# Side-chain changes in a minibinder against a Christensenella UPF0102 protein

The target is the UPF0102 protein HMPREF3293_02274 from Christensenella. Its site comprises a stretch of strand and loop together with neighbouring helical residues.

Target sequence: MTDAMRLGKAGENMVCRYVLQKGMKLLARNYRAGKGEVDLIALDGKTVVFIEVKTRSNMNFGTAAEAVGYRKQQILIQTAQRYIAEHRLYDSNIRFDVAEVYPKEGSRLNYIENAFGVN

Starting minibinder, 64 residues: MEIREIEISYRLFLHLLGALAALADASEPRDFVARYRDPEGRPVEHYLTRAQFELVRAARRRAR

Here is the predicted structure of the unmutated complex.
Amino acid sequence: MTDAMRLGKAGENMVCRYVLQKGMKLLARNYRAGKGEVDLIALDGKTVVFIEVKTRSNMNFGTAAEAVGYRKQQILIQTAQRYIAEHRLYDSNIRFDVAEVYPKEGSRLNYIENAFGVN
Amino acid sequence: MEIREIEISYRLFLHLLGALAALADASEPRDFVARYRDPEGRPVEHYLTRAQFELVRAARRRAR
């Protein structure tokens, strides 16, 4: 396993701990459908939360703000719809969050609720 | 020690989707994990309630 893969896994683990601490329930990790992949799926009350995890090695490498681009947003929305159908969650609300994590810098995490597709 | 994780085939997981959905209960904790590899060989994890997990365990025993 490469250092980049180890760092990415560490970052995902940090986000898992964060969502559990916030009282959410984990539903899935690394869900894939079609062209899309969702890092984490969680349940926050009656809302199904699809979480993109952005892991950075340090502040200098990852200081530039990264928005989830329109094309990626569309892919994530389609992937989420697929998950909802497969698990028969048709009456659930959907939310898309982004978690920025820095595993090597004091395990710092920046969690952004409703990063896109809100309302 | 109680078993809380199970590895299954992708085909078995897909076969069980309807039954797992029927057993879903948002009020119950999801302390159990089913793991499978997708058609590209990539690991996927699903977090299950106890009832869902026992369904998967029983189904895997029968599929063996």

All structures are computed, and every statement about binding is a prediction from a modelled interface score, not a measurement.

In the starting model, binder E45 and Y47 in strand 3 make backbone hydrogen bonds with target R29 and L27. Binder helix 1 rests against target E86 and R88, while binder loops reach target K25, L27 and R32. Each variant is compared with the parent, the best design so far. Residues belong to the binder unless marked as the target's.

## A21E

A21E leaves predicted affinity about the same. In helix 1, alanine lies against target R88, whereas glutamate touches and hydrogen bonds to target H87. One contact appears to compensate for the other, and the starting design remains the parent.

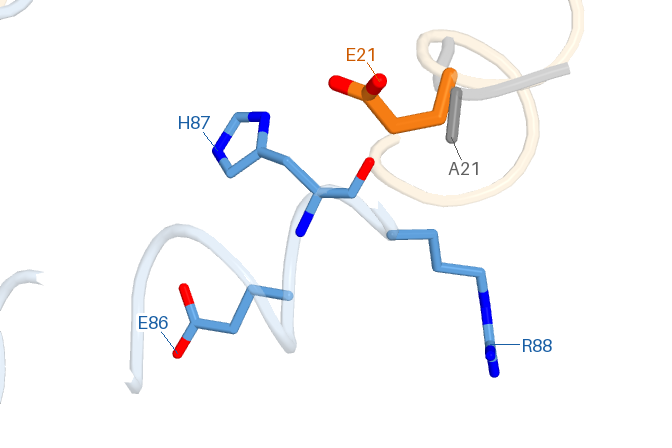
A21E is shown with the old side chain in gray, the new one in orange, and target E86, H87 and R88 in blue. The close-ups each come from a single predicted structure, whose polar contacts are dashed; some don't hold up in repeat predictions, and the text doesn't count them.

## E28I

Predicted affinity decreases with E28I. The loop glutamate only grazes target K25, and the isoleucine variant cannot be placed reliably on the target. A negative charge near the lysine may help, although so slight a contact explains little.

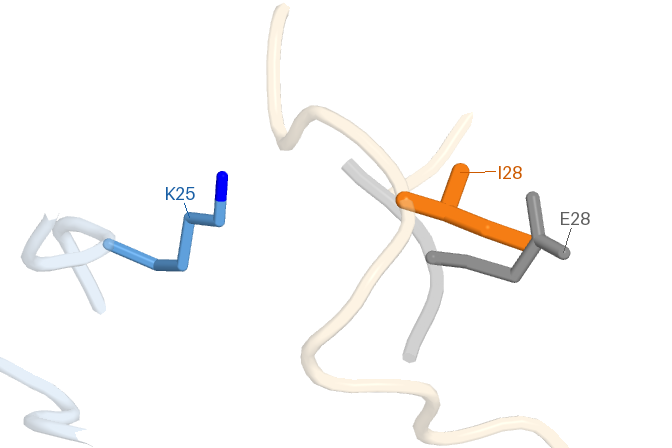
E28I is shown beside target K25.

## R30M

R30M is expected to be a weaker binder. The loop arginine rests against target L27. Methionine could in principle offer similar nonpolar contact, yet the modelled complex becomes uncertain, suggesting that arginine supplies more than a flexible hydrocarbon stem.

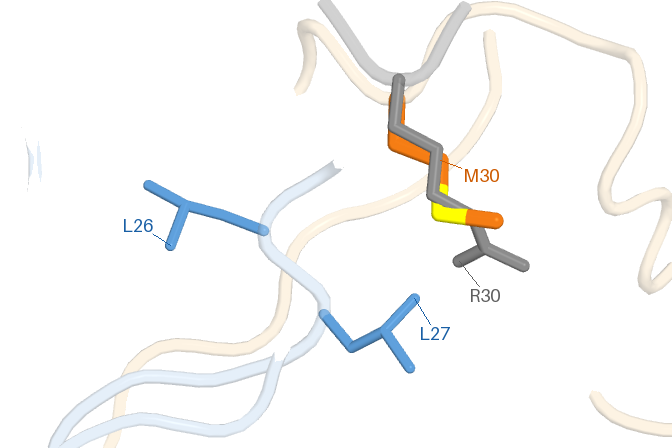
R30M appears with target L26 and L27.

## Y47M

Y47M is inferior by the score. Tyrosine in strand 3 lies across target L26, L27, A28 and R29, while methionine yields no dependable binding geometry. A flexible chain probably covers this stretch less well than a flat ring.

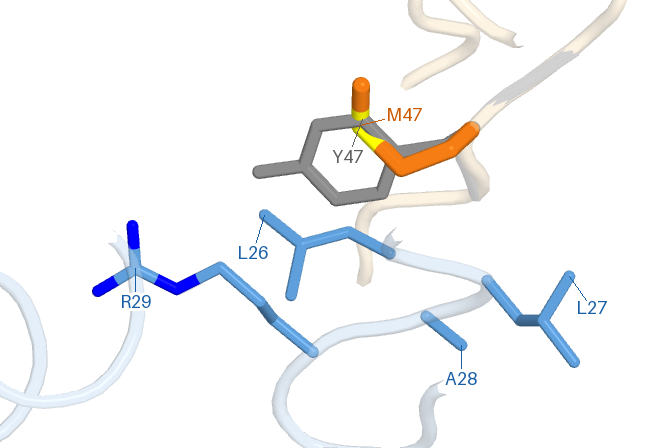
Y47M is overlaid on the parent's pose beside target L26, L27, A28 and R29.

## R30K

With R30K, predicted affinity decreases. Lysine preserves the positive charge, but arginine's contact with target L27 gives way to an uncertain model. Charge alone therefore seems insufficient at this loop position.

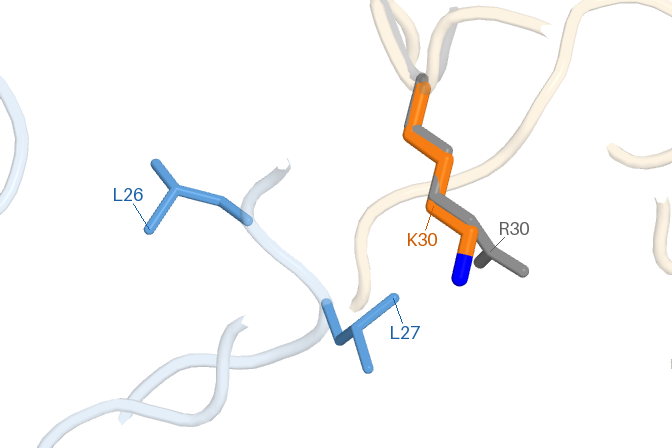
R30K is superimposed on the parent's pose near target L26 and L27.

## R30Y

R30Y is also inferior by the score. With a ring replacing the arginine that meets target L27, the binder has no well-defined placement. Since nonpolar, cationic and aromatic replacements all fall short, arginine's particular shape or hydrogen bonding may matter.

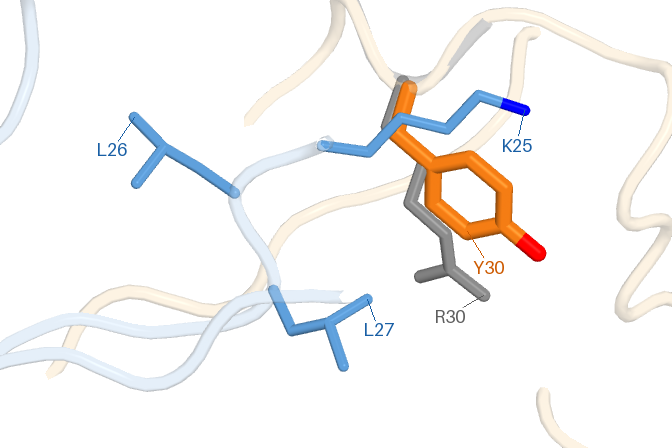
R30Y is laid onto the parent's pose with target K25, L26 and L27.

## R42Y

R42Y is about level with the parent by the score. The loop arginine lies against target R32, bringing two positive charges together. Tyrosine keeps the contact without the like charge, but any relief brings no clear benefit, and R42 stays.

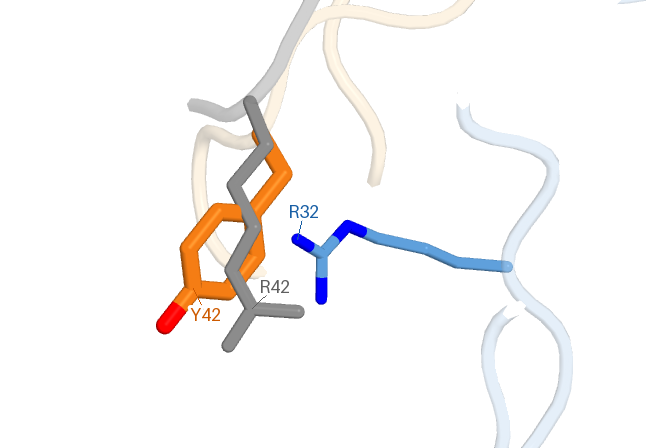
R42Y is shown next to target R32.

## S27W

The S27W variant is expected to bind more weakly. Serine sits in a loop at the fringe of target K25, and with tryptophan the arrangement of the complex is unresolved. The large indole may be difficult to accommodate here.

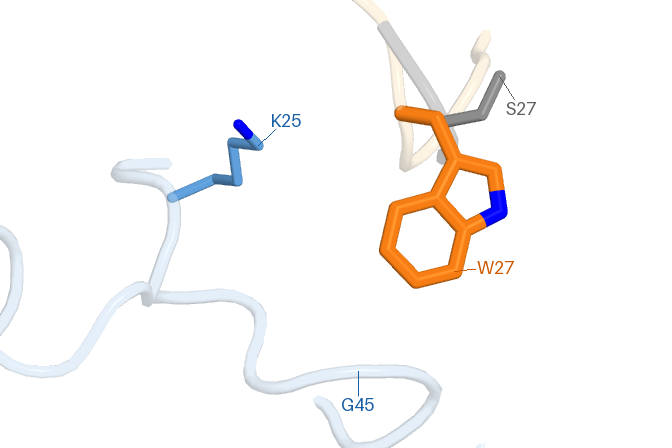
S27W appears with target K25 and G45.

## V44L

V44L decreases predicted affinity. Valine in strand 3 contacts target N30, while the leucine variant has no trustworthy placement. Valine's compact, β-branched shape favours strands, so leucine may suit either the backbone or the available space less well.

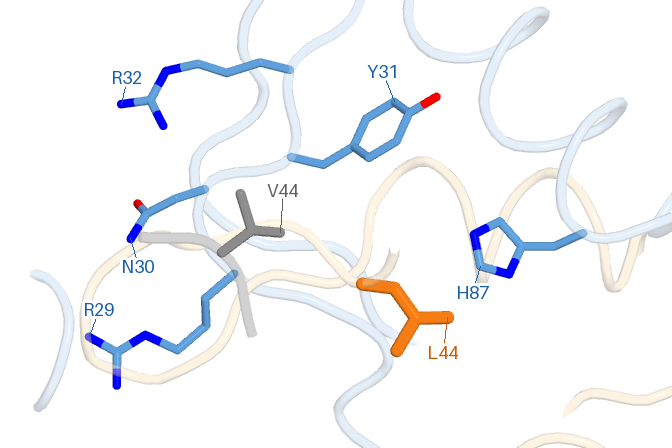
V44L is overlaid on the parent's pose among target R29, N30, Y31, R32 and H87.

## Y47F

Predicted affinity increases with Y47F, which becomes the parent. Phenylalanine retains the contacts with target L26 through R29 and the backbone hydrogen bond to target L27. Nearby, E45 gains a salt bridge with target R29. Read alongside Y47M, this suggests that the ring is valuable and its hydroxyl dispensable.

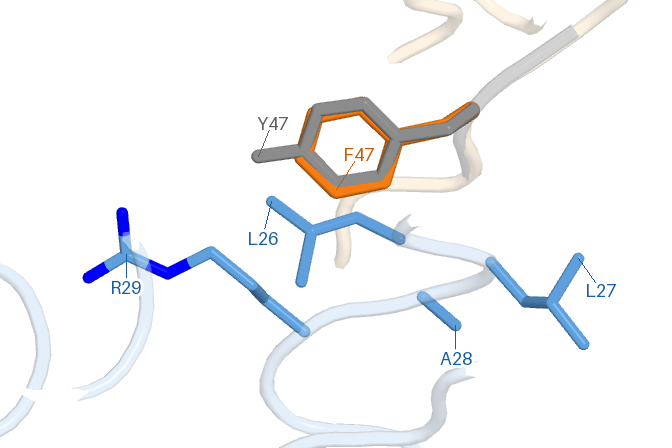
Y47F is shown with target L26, L27, A28 and R29.

## F13Y

F13Y is expected to be a much stronger binder and is carried forward. Phenylalanine in helix 1 scarcely reaches target H87, whereas tyrosine hydrogen bonds to target E86 and H87. The added hydroxyl plausibly accounts for the gain by giving the ring a polar tip suited to these residues. The improvement comes despite R42 losing a salt bridge with target E37.

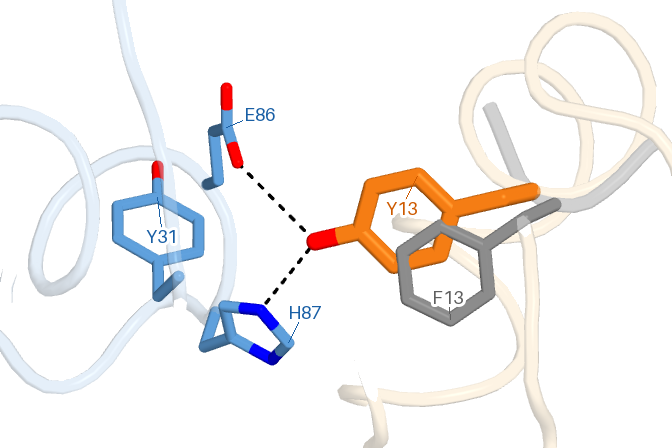
F13Y appears with target Y31, E86 and H87.

## F47E

F47E is far inferior by the score. The parent's ring covers target L26, L27 and A28, and the glutamate variant cannot be positioned with confidence. It probably both sacrifices packing and brings a charge to a largely nonpolar patch.

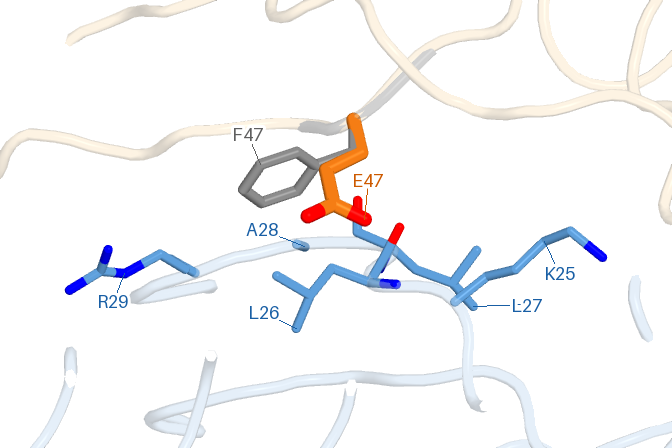
F47E is laid onto the parent's pose beside target K25 through R29.

## D38W

D38W increases predicted affinity and joins the parent. The loop aspartate forms a salt bridge with target R32, while tryptophan lies against that arginine, an arrangement that suits a broad aromatic face.

Other contacts shift too. L17 meets target H87, E40 gains a backbone hydrogen bond to target R32, and H46 loses contact with target A28. R42 leaves the like-charged target R32 and forms a salt bridge with target E12. The benefit may thus reflect this rearrangement as well as the indole contact.

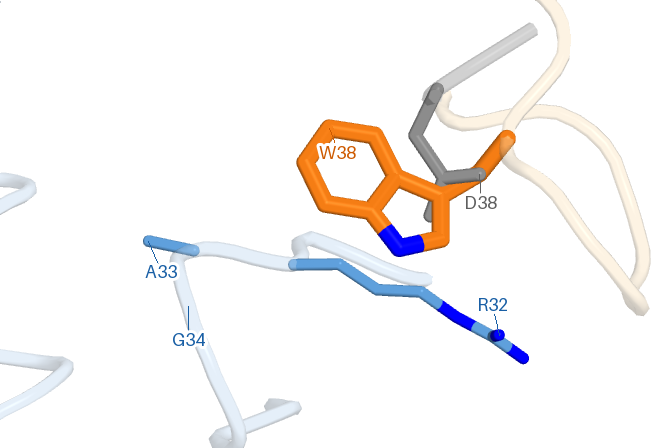
D38W is shown with target R32, A33 and G34.

## H46F

Predicted affinity decreases sharply with H46F. Histidine in strand 3 touches target Y31, and phenylalanine touches target A28 as well. R42 also gains salt bridges with target E37 and D39 and moves clear of target R29. However, Y13 loses its hydrogen bond to target H87, and V44 its contact with target R32. The larger, nonpolar ring may disturb interactions worth more than those it adds.

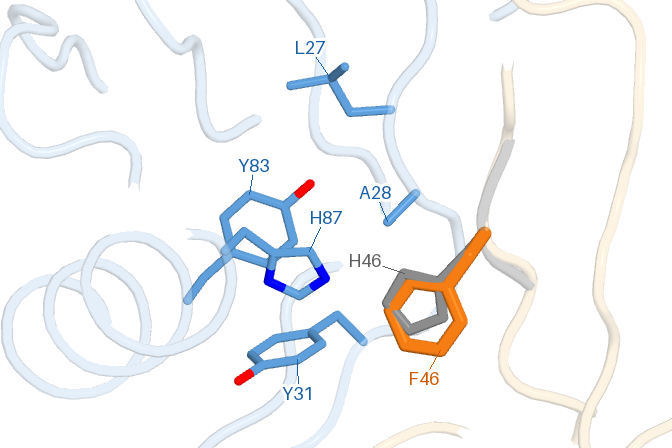
H46F appears among target L27, A28, Y31, Y83 and H87.

## E45S

E45S is expected to be a weaker binder. Both residues make the same backbone hydrogen bond from strand 3 to target R29, so the contacts do not explain the decline. Attraction between glutamate and that arginine may contribute, although this parent shows no steady salt bridge between them.

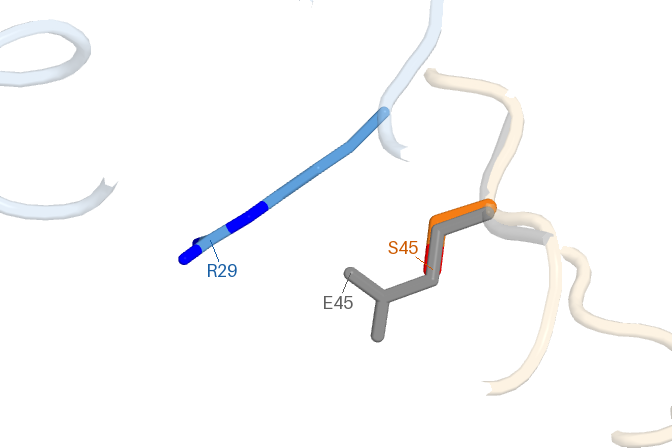
E45S is shown beside target R29.

## P43L

Predicted affinity is essentially unchanged by P43L, which is not retained. Proline's backbone hydrogen bond to target N30 gives way to glancing contact with target R29 and N30. Elsewhere in the loop, E40 loses its bond to target R32, and R42 shifts from target E12 and R29 back to target R32. These loop contacts appear to be fairly exchangeable.

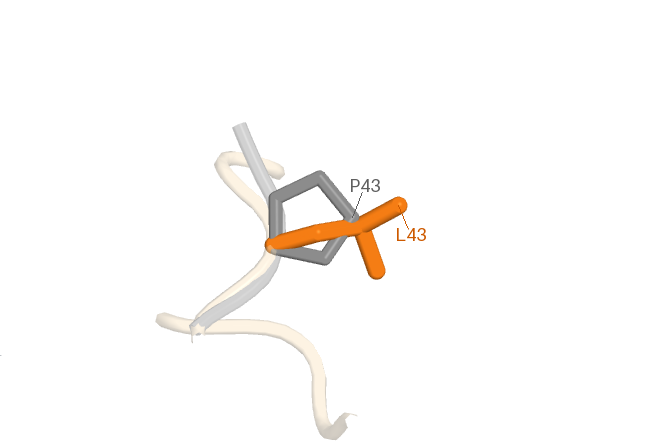
P43L is shown with no target residue close enough to draw.

## F47P

F47P is expected to be a far weaker binder. Phenylalanine spans target L26 through R29, whereas proline leaves the binding mode uncertain. Proline lacks both the aromatic ring and a backbone amide hydrogen, so it probably compromises packing and strand pairing with target L27 together.

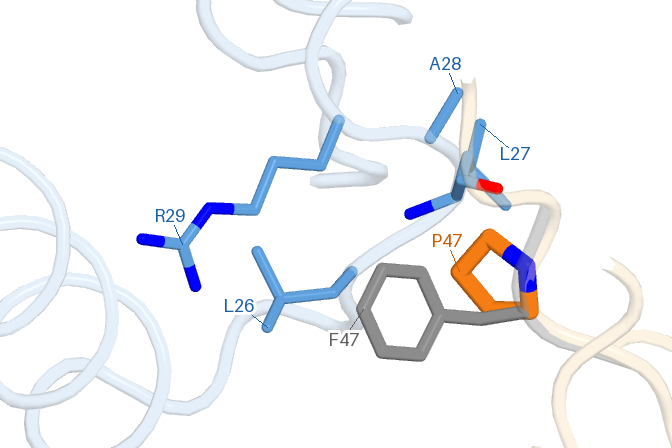
F47P is superimposed on the parent's pose with target L26, L27, A28 and R29.

## L14E

L14E scores about the same as the parent, which keeps its leucine. This helix 1 residue only brushes target E86, and glutamate makes no persistent target contact. The position seems peripheral to the interface.

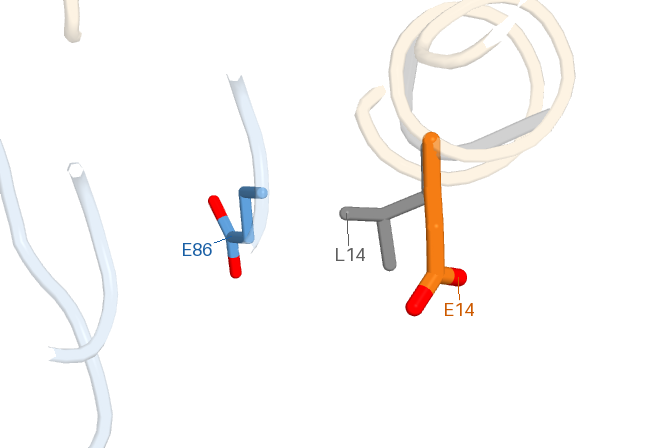
L14E appears with target E86.

## A21E on the current parent

In this background, A21E is inferior by the score. Alanine's contact with target R88 is again exchanged for contact with target H87, but now without the hydrogen bond. Because Y13 already bonds to that histidine, glutamate may be denied the interaction that compensated earlier.

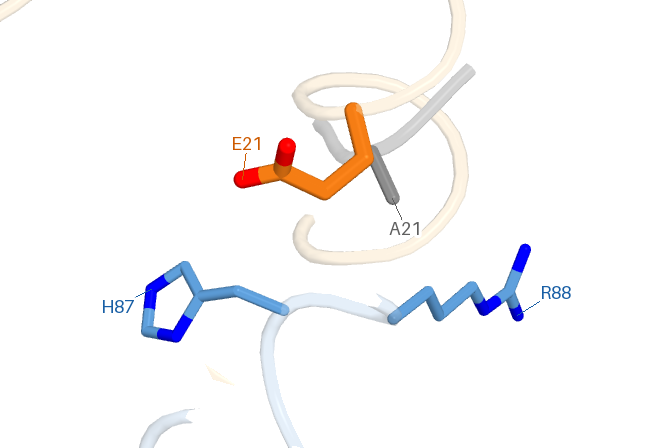
A21E is shown with target H87 and R88.

## F13Y + D38W + Y47F

The best design overall carries F13Y + D38W + Y47F. It is far superior to the starting design by the score, and its interface is modelled with confidence.

Final sequence: MEIREIEISYRLYLHLLGALAALADASEPRDFVARYRWPEGRPVEHFLTRAQFELVRAARRRAR

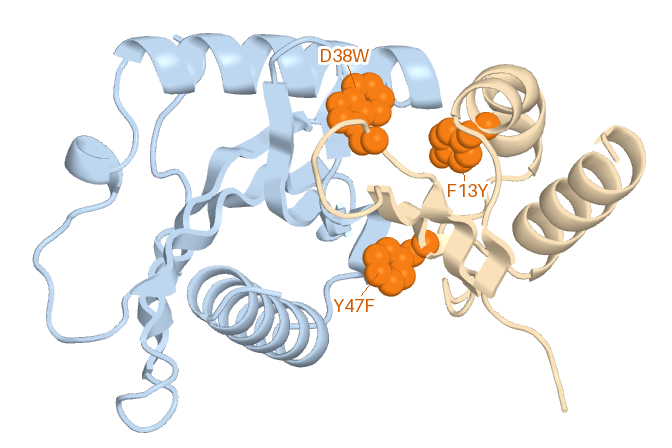
The whole final complex shows the target in pale blue, the binder in pale orange, and the side chains changed by F13Y + D38W + Y47F as orange spheres.

The predictions favour a binder that pairs strand 3 with the backbone of target L27 and R29 and covers target L26 through R29 with an aromatic ring at position 47, preferably phenylalanine. Along that strand they prefer compact valine at 44, acidic glutamate at 45 and histidine at 46, although each is compared with only one alternative.

Around the strand, they favour tyrosine at 13, which gives the largest predicted gain and retains its hydrogen bond to target H87 in the final model, and tryptophan at 38 against target R32. Arginine at 30, beside target L27, outranks every replacement tried, and small alanine suits position 21 once Y13 is present. Positions 14, 42 and 43 tolerate the single changes examined.

The predictions most strongly disfavour glutamate or proline at 47 and phenylalanine at 46. They also argue against methionine at 47, leucine at 44, serine at 45, and large nonpolar side chains at 27 or 28 near target K25.